The target was a YhcH/YjgK/YiaL family protein from Phycisphaerales.

Target sequence: MIVDVLNRADYLKNLGPNFQTALAFLNKPRLDELEDDRYDLHGDDVFAIVQTYMTKPVDQRKWEAHKKYLDIQYIISGHEHIGYTQLSMVKPLVPYDAKKEIAFFKGEPGLGSFIPMKAGMFMVLGPQDAHMPSVTLTVPEEVRKIVVKVAVEPTVYPK

Starting binder sequence: NNGMTPAEARAAVRRMNREERAAFFERMLAEARGVTEADQALYDHFRDHGMPEILADYLIELLER

A model of the two together, with the target as the first chain:
């Protein structure tokens, strides 16, 4: 798991060509003018999803994880918390669905670190990371987010 | 459902506003039979993260079960 601001993300280029493609997209001007949609960036290896939604309290969210792709979750506007924990700390709730590329998990009350995320910040989440996105600790808020999906390959994660 | 294909459902939701989409999806889910806890979790996830075309595809799959 990585948390940082986009204007300091240059080091992600060292993780391989797919991260370079992801960063090139995120550094484009006028990202806030993209429609909510899927954008194919490089075959099946890199794509982006632009989303708009309302945040919800923890008790209305589930832990989730992916297997085939890493997430780069970039906040365009608004504020949310993203919960993070190691996948070993959660228990299965909904089995992995290969078509939807997601599994859901449950955790004990109070599990995880809830990281405040705002415009210009990003989080990188690998298959070993359980996350709970779109959380508010206060009142519901509208968030616009880009999730860049980067295919898991040995050369993308050298170690 | 009313014999709508996934492609037709995706085209329809692209023309809807947020409120129209919510009503449309709630009606489709209410018509589905045998909705499991897993189905509800996927529905909630797609609804709550602004994925209307994926949700439309998914609801057509549920209605065809």
């Amino acid at each position: 798991m990585i948390v940082d601001v986009l204007n300091r993300a240059d080091y992600l280029k060292n993780l391989g060509p797919n991260f370079q493609t992801a960063l090139a997209f995120l550094n484009k001007p006028r990202l806030d003018e993209l429609e909510d949609d899927r954008y194919d960036l490089h075959g099946d290896d890199v794509f982006a999803i632009v989303q708009t939604y309302m945040t919800k309290p923890v008790d209305q969210r589930k832990w989730e994880a992916h297997k085939k792709y890493l997430d780069i979750q970039y906040i365009i506007s608004g504020h949310e918390h993203i919960g993070y924990t190691q996948l070993s700390m959660v228990k299965p709730l909904v089995p992995y669905d290969a078509k939807k590329e997601i599994a859901f998990f449950k955790g004990e009350p109070g599990l995880g670190s809830f990281i405040p995320m705002k415009a210009g910040m990003f989080m990188v989440l690998g298959p070993q990371d359980a996350h709970m996105p779109s959380v508010t600790l206060t009142v519901p808020e509208e968030v616009r987010k880009i999730v860049v999906k980067v295919a898991v390959e040995p050369t993308v994660y050298p170690k | 459902n009313n014999g709508m294909t996934p492609a037709e459902a995706r085209a329809a939701v692209r023309r809807m506003n947020r409120e129209e989409r919510a009503a449309f999806f709630e009606r489709m889910l209410a018509e589905a039979r045998g909705v499991t806890e897993a189905d509800q979790a996927l529905y909630d996830h797609f609804r709550d993260h602004g994925m209307p075309e994926i949700l439309a595809d998914y609801l057509i799959e549920l209605l065809e079960r």

All structures and changes in binding described here were computed, not measured.

## Round 1

The replacements A41→N/D48→Y made for a much worse predicted binder. Both sites lay in the binder's third helix, where A41 had rested against target F104 and D48 had formed salt bridges with target K56 and R61. Tyrosine lacks the charge for those bridges, and asparagine puts a larger, polar group beside an aromatic ring. The variant could not be placed reliably on the target, and the starting design was kept.

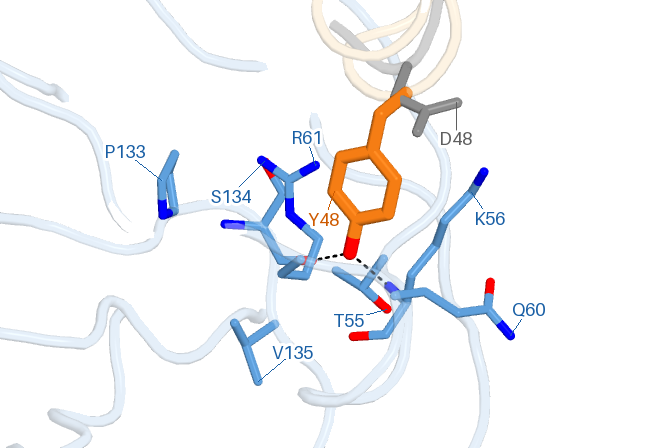
D48→Y beside target K56, R61 and S134, with the old side chain in gray, the new one in orange and target residues in blue. Each close-up shows one of several predicted models, with close polar atoms joined by dashes; the text follows the consensus of the predictions, so the two can differ.

## Round 2

Modeling suggested that, upon D48→Q/G50→L, the binder lost affinity. Glutamine removed the charge facing target K56 and R61, while leucine added bulk at a loop glycine that had only grazed target T52 and Y53. Lost attraction or reduced loop flexibility could have been responsible, but the new binding geometry was uncertain.

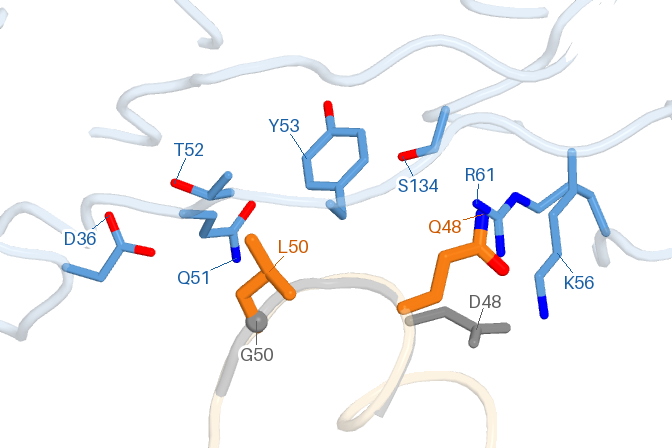
D48→Q/G50→L laid onto the earlier design's pose, near target T52, Y53, K56 and R61.

## Round 3

With F46→Q/E61→D, predicted binding was impaired. Binder F46, in the third helix, had lain against target K100, and binder E61, in the fourth, had formed salt bridges with target K99 and K100. Glutamine gave up the aromatic surface, and aspartate kept the charge on a shorter arm. No dependable complex emerged to distinguish these effects.

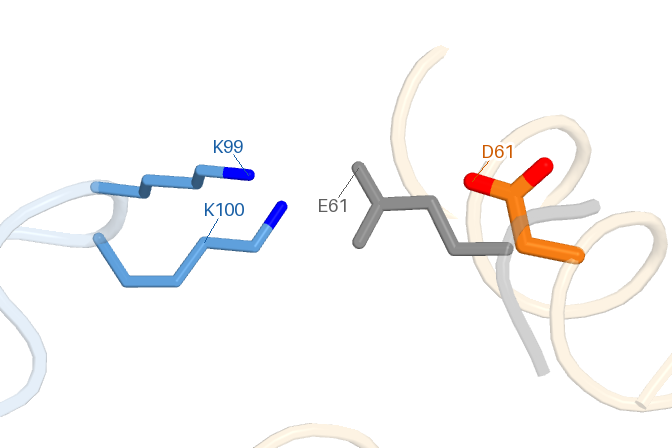
E61→D beside target K99 and K100.

## Round 4

The D44→E/D48→E variant was judged a far weaker binder in the prediction. Binder D44 had made only marginal contact with target K62, whereas D48 had paired with target K56 and R61. Both replacements preserved charge, so side-chain length may have mattered at one or both sites, although the variant's placement was unresolved.

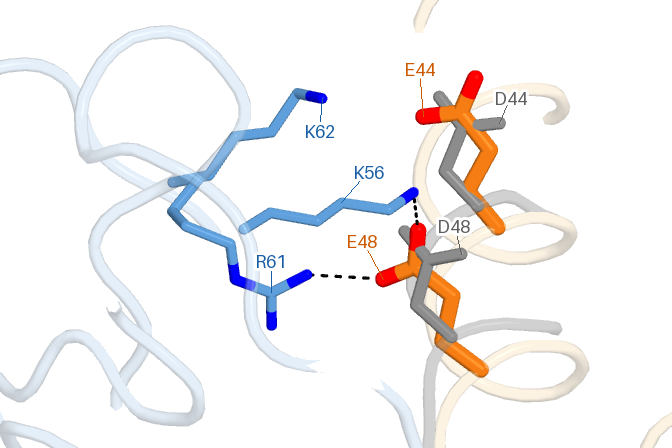
D44→E/D48→E near target K56, R61 and K62.

## Round 5

Against the target, E61→M alone produced a much poorer predicted binder. Methionine is long and flexible but cannot form the glutamate's salt bridges with target K99 and K100. The model found no convincing arrangement, consistent with this acid helping to anchor the fourth helix.

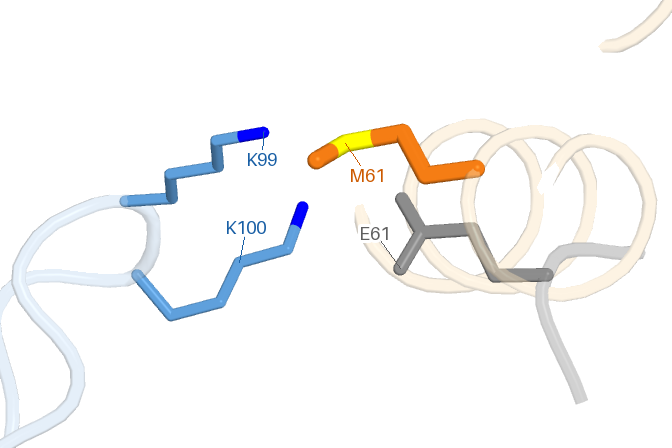
E61→M beside target K99 and K100.

## Round 6

Computed affinity fell upon D44→Y/Y58→E. The first replacement removed an acid near target K62, and the second removed a fourth-helix ring that had leaned on target K100. Glutamate might have been expected to suit a lysine, but it offers little surface for the lysine's hydrocarbon stem. Without a trustworthy structure, this remained only one possible explanation.

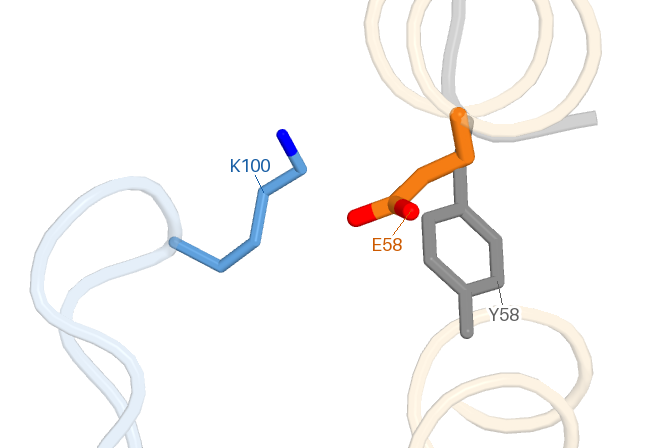
Y58→E beside target K100.

## Round 7

The binder was changed by E37→A/F46→L, and a severe impairment of binding was predicted. Binder E37, in the third helix, had only brushed target L93. Leucine kept position 46 hydrophobic but lacked the flat ring that had met target K100. Ring shape may have mattered, though the binding mode was unclear and the effect of E37→A could not be separated.

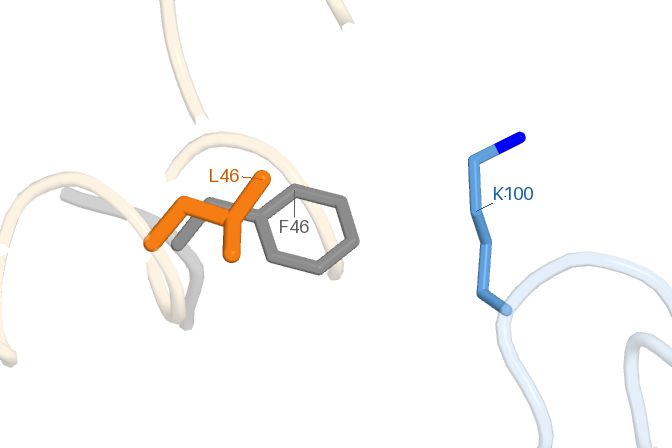
F46→L beside target K100.

## Round 8

For F46→M/Y58→T, the modeled verdict was a greatly impaired binder. Both aromatic side chains that had flanked target K100 were lost, one to a flexible chain and the other to a short, branched one. The complex was poorly defined, but the result fitted a preference for rings around this lysine.

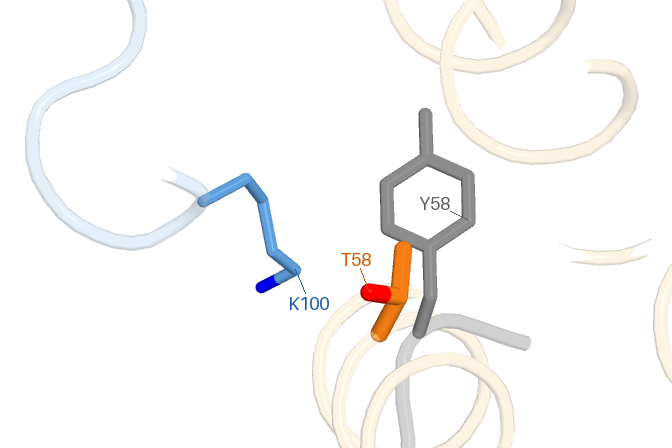
Y58→T beside target K100.

## Round 9

The pair M51→R/E61→R made for a far worse predicted binder. Binder M51, in a loop, had lightly contacted target I49 and Q51. At binder position 61, arginine put a positive charge where an acid had paired with target K99 and K100. Repulsion was a plausible cause, though no reliable placement was obtained and the loop replacement may also have contributed.

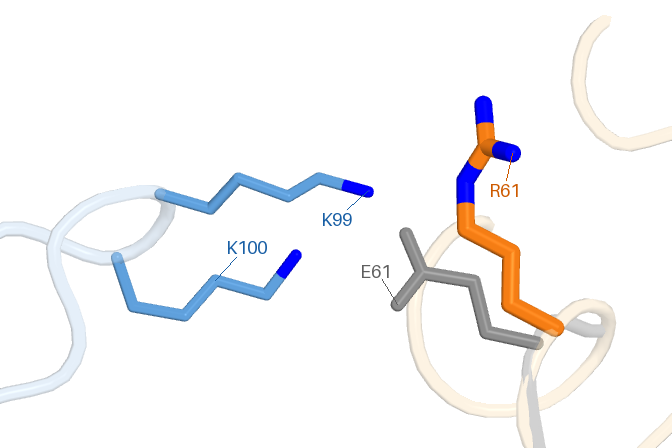
E61→R laid onto the earlier design's pose, beside target K99 and K100.

## Round 10

Modeling indicated that, upon H45→L, the binder lost much of its affinity. This third-helix histidine had hydrogen-bonded to target E64 while lying against target I102 and F104. Leucine could supply nonpolar surface but not the hydrogen bond. The variant had no well-defined position on the target, suggesting that the site needed a polar ring able to do both.

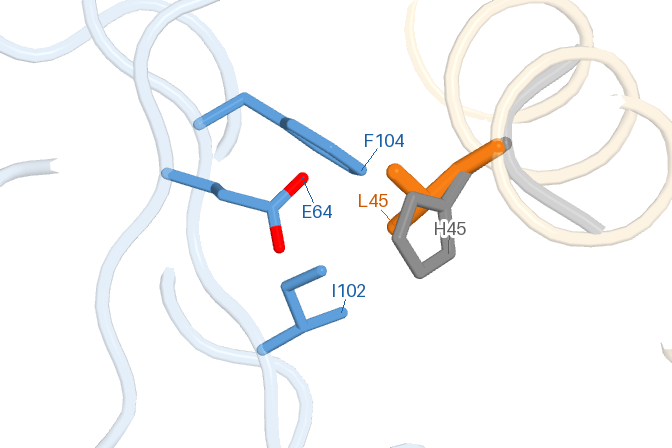
H45→L laid onto the earlier design's pose, near target E64, I102 and F104.

## Round 11

After L42→A, predicted binding was sharply impaired. Binder L42 had reached from the third helix to target K100 and F104. Alanine favors helices but is probably too short to fill that space, and no credible complex was found. The starting sequence was still the best design so far.

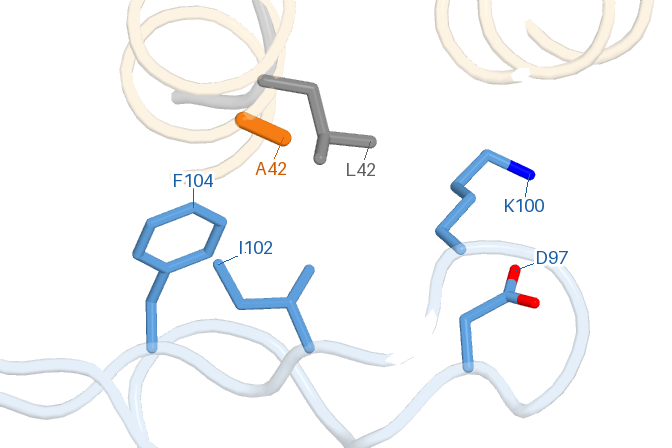
L42→A near target K100, I102 and F104.

## Round 12

The R14→K/H49→N variant was predicted to be an improved binder. In the first helix, R14 had made no consistent target contact, and K14 just reached target D37. In the third, N49 kept the histidine's hydrogen bond to target S134 but gave up its contact with target Y53. A compact polar group thus appeared sufficient there, although neither replacement could be credited alone. Both were carried forward.

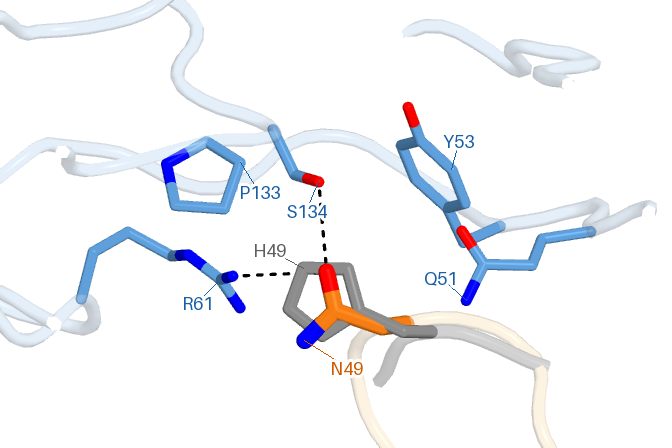
H49→N near target Q51, Y53 and S134.

## Round 13

Q40→L left predicted binding essentially unchanged from the best design so far. Neither glutamine nor leucine at this third-helix position engaged the target consistently, so the added hydrophobic surface apparently had nothing to meet. Q40 was retained.

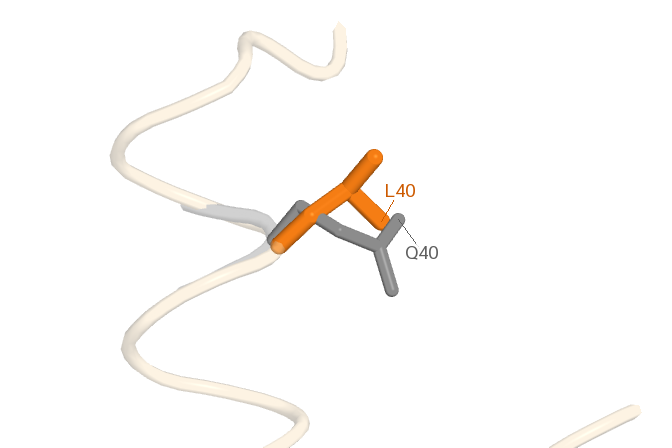
Q40→L, with no target residue close enough to be drawn.

## Round 14

Upon F46→Y, the binder gained affinity in the model. Tyrosine preserved the ring that had been absent from the glutamine, leucine and methionine variants, and added a hydroxyl. Its contact with target K100 was lighter than phenylalanine's, however, so the contacts did not explain the gain. Y46 joined K14 and N49 in the best design so far.

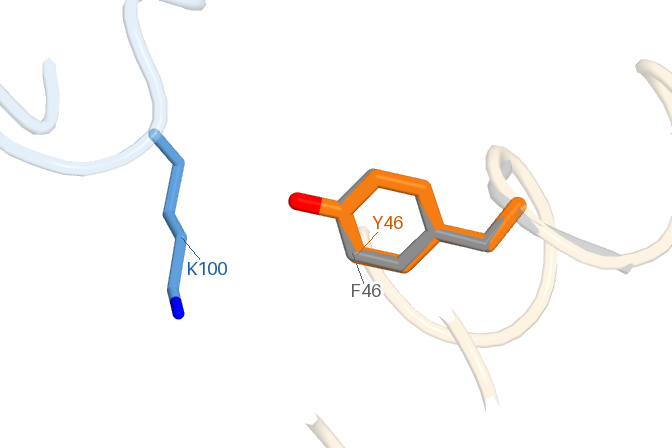
F46→Y beside target K100.

## Round 15

The binder was changed by E37→Y/A38→I, and computed binding deteriorated greatly. The original residues had only skimmed target L93 and V94. Both new side chains settled against target V94, and Y37 hydrogen-bonded to the backbone of target L93. These added contacts did not account for the loss, and the pair was discarded.

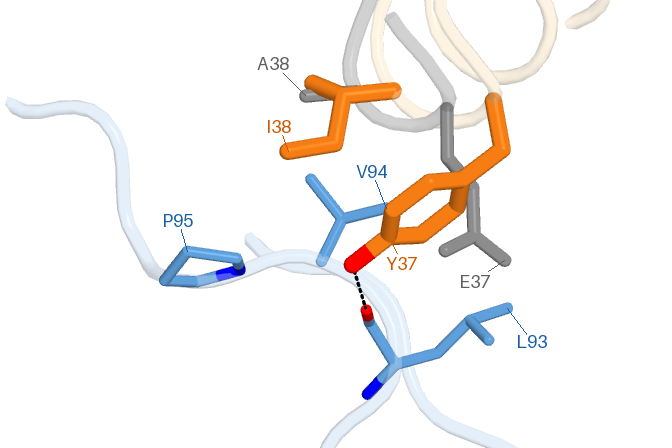
E37→Y/A38→I near target L93, V94 and P95.

## Round 16

The prediction for A41→Y/N49→V was a much weaker binder. Binder A41 had rested on target K62 and F104, and tyrosine extended that contact to target L93 and V94. Valine lost N49's hydrogen bond to target S134 and a backbone hydrogen bond to target Q51. Elsewhere, binder M51 gained contact with target I49, while binder D48 lost a backbone hydrogen bond to target R61. The extra packing apparently did not offset the lost polar bonds.

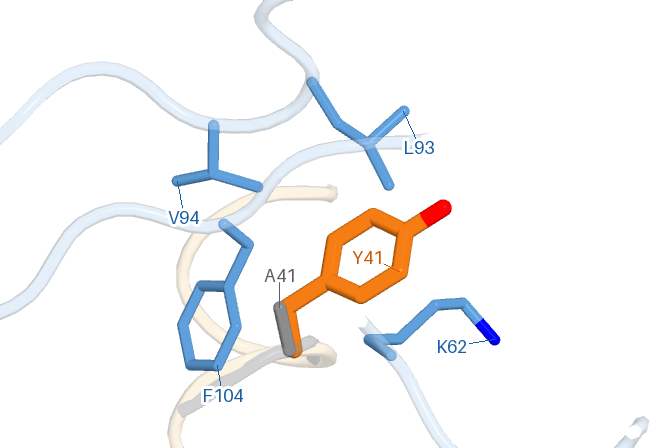
A41→Y near target K62, L93, V94 and F104.

## Round 17

A41→Q/E61→Q made for a far poorer modeled binder. Binder Q41 kept the alanine's contacts, reached target V94 and hydrogen-bonded to target K62. Binder Q61, similar in shape to glutamate but neutral, reduced the salt bridge with target K100 to a glancing contact. Loss of that charge was a likely cause, in line with E61→M, though bulk at position 41 may also have been unfavorable.

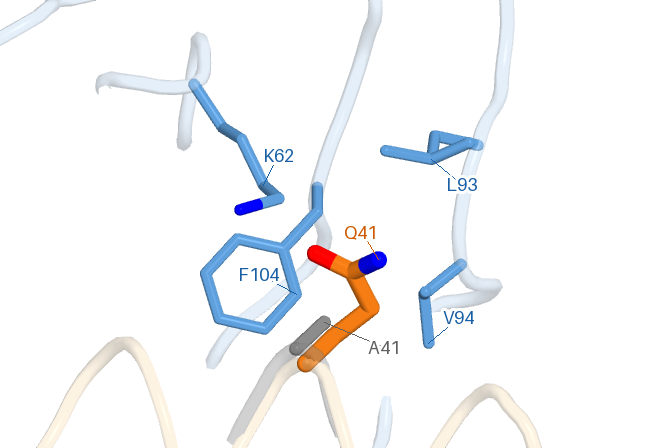
A41→Q near target K62, V94 and F104.

## Round 18

Modeling suggested a large loss of affinity upon L42→V/E61→M. Valine shortened the side chain that had met target K100 and F104, and methionine again removed the salt bridge to K100. The complex could not be modeled with confidence. Because E61→M had been damaging by itself, the result said little about valine.

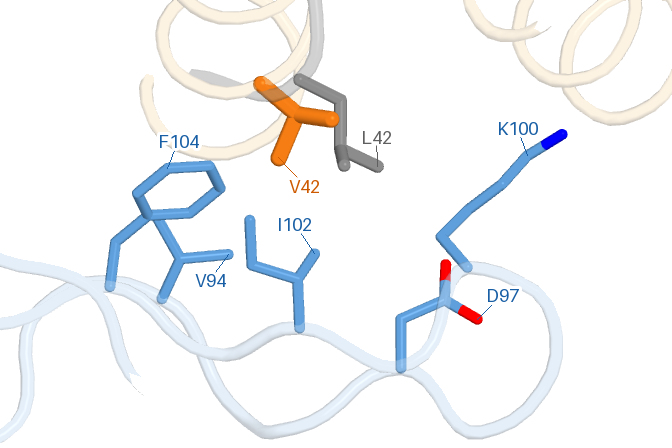
L42→V near target K100, I102 and F104.

## Round 19

With E53→I/A56→L, both in the fourth helix, predicted binding was enhanced. Binder E53 had placed a negative charge close to target D37, and I53 instead rested against that residue. Binder position 56 made no lasting target contact before or after.

Binder R10 and K14 gained salt bridges with target D37 and E35, respectively, and binder P52 met target D36. In exchange, binder A41 lost its packing against target K62, and the salt bridges from binder D44 to target K62 and binder D48 to target R61 disappeared. Relief of repulsion plausibly let the binder settle toward the target's acidic loop, although E53→I was not tested alone. Both replacements were kept.

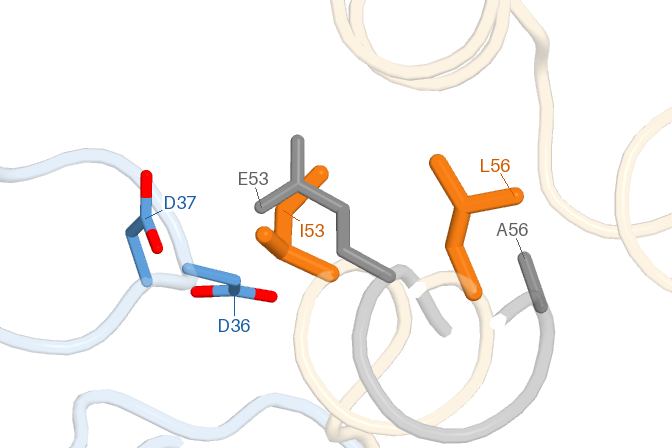
E53→I/A56→L near target D36 and D37.

## The final design and the target's preferences

The best design overall carried R14→K/F46→Y/H49→N/E53→I/A56→L. It was predicted to bind far better than the starting design, with a confidently modeled interface.

Final binder sequence: NNGMTPAEARAAVKRMNREERAAFFERMLAEARGVTEADQALYDHYRDNGMPIILLDYLIELLER

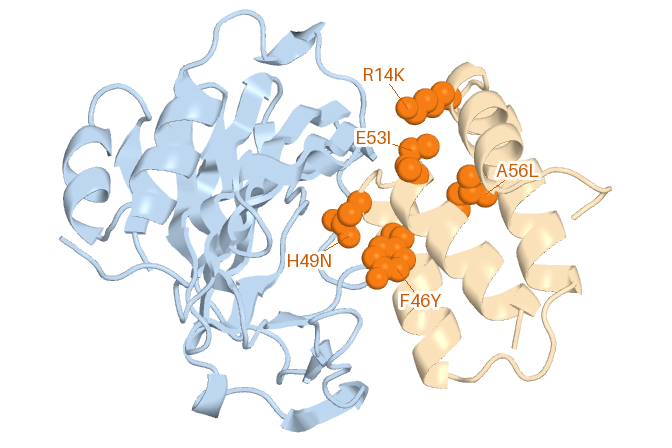
The final complex, with the target in pale blue, the binder in pale orange and side chains that differ from the start as orange spheres.

The predictions favored a third helix with leucine at 42 against target K100 and F104, and histidine at 45 bonding to target E64 beside I102 and F104. Around target K100, they favored glutamate at binder position 61 and aromatic residues at 46 and 58, with tyrosine preferred to phenylalanine at 46. Paired replacements suggested, less firmly, a small residue at binder position 41, aspartate at 48 facing target K56, and a compact hydrogen-bonding residue at 49 for target S134.

At the target's acidic loop, the models favored basic residues at binder positions 10 and 14 and an uncharged, hydrophobic one at 53. Binder R18 paired with target E142, and binder M51 and I54 lay against target Q51 and I49.

The predictions argued against removing the acids at binder positions 48 and 61, trimming L42 to alanine, making position 45 purely nonpolar, or placing an acid beside target D37. Bulkier residues at binder positions 37, 38 and 41 added contacts near target V94, but appeared only in variants predicted to bind much worse.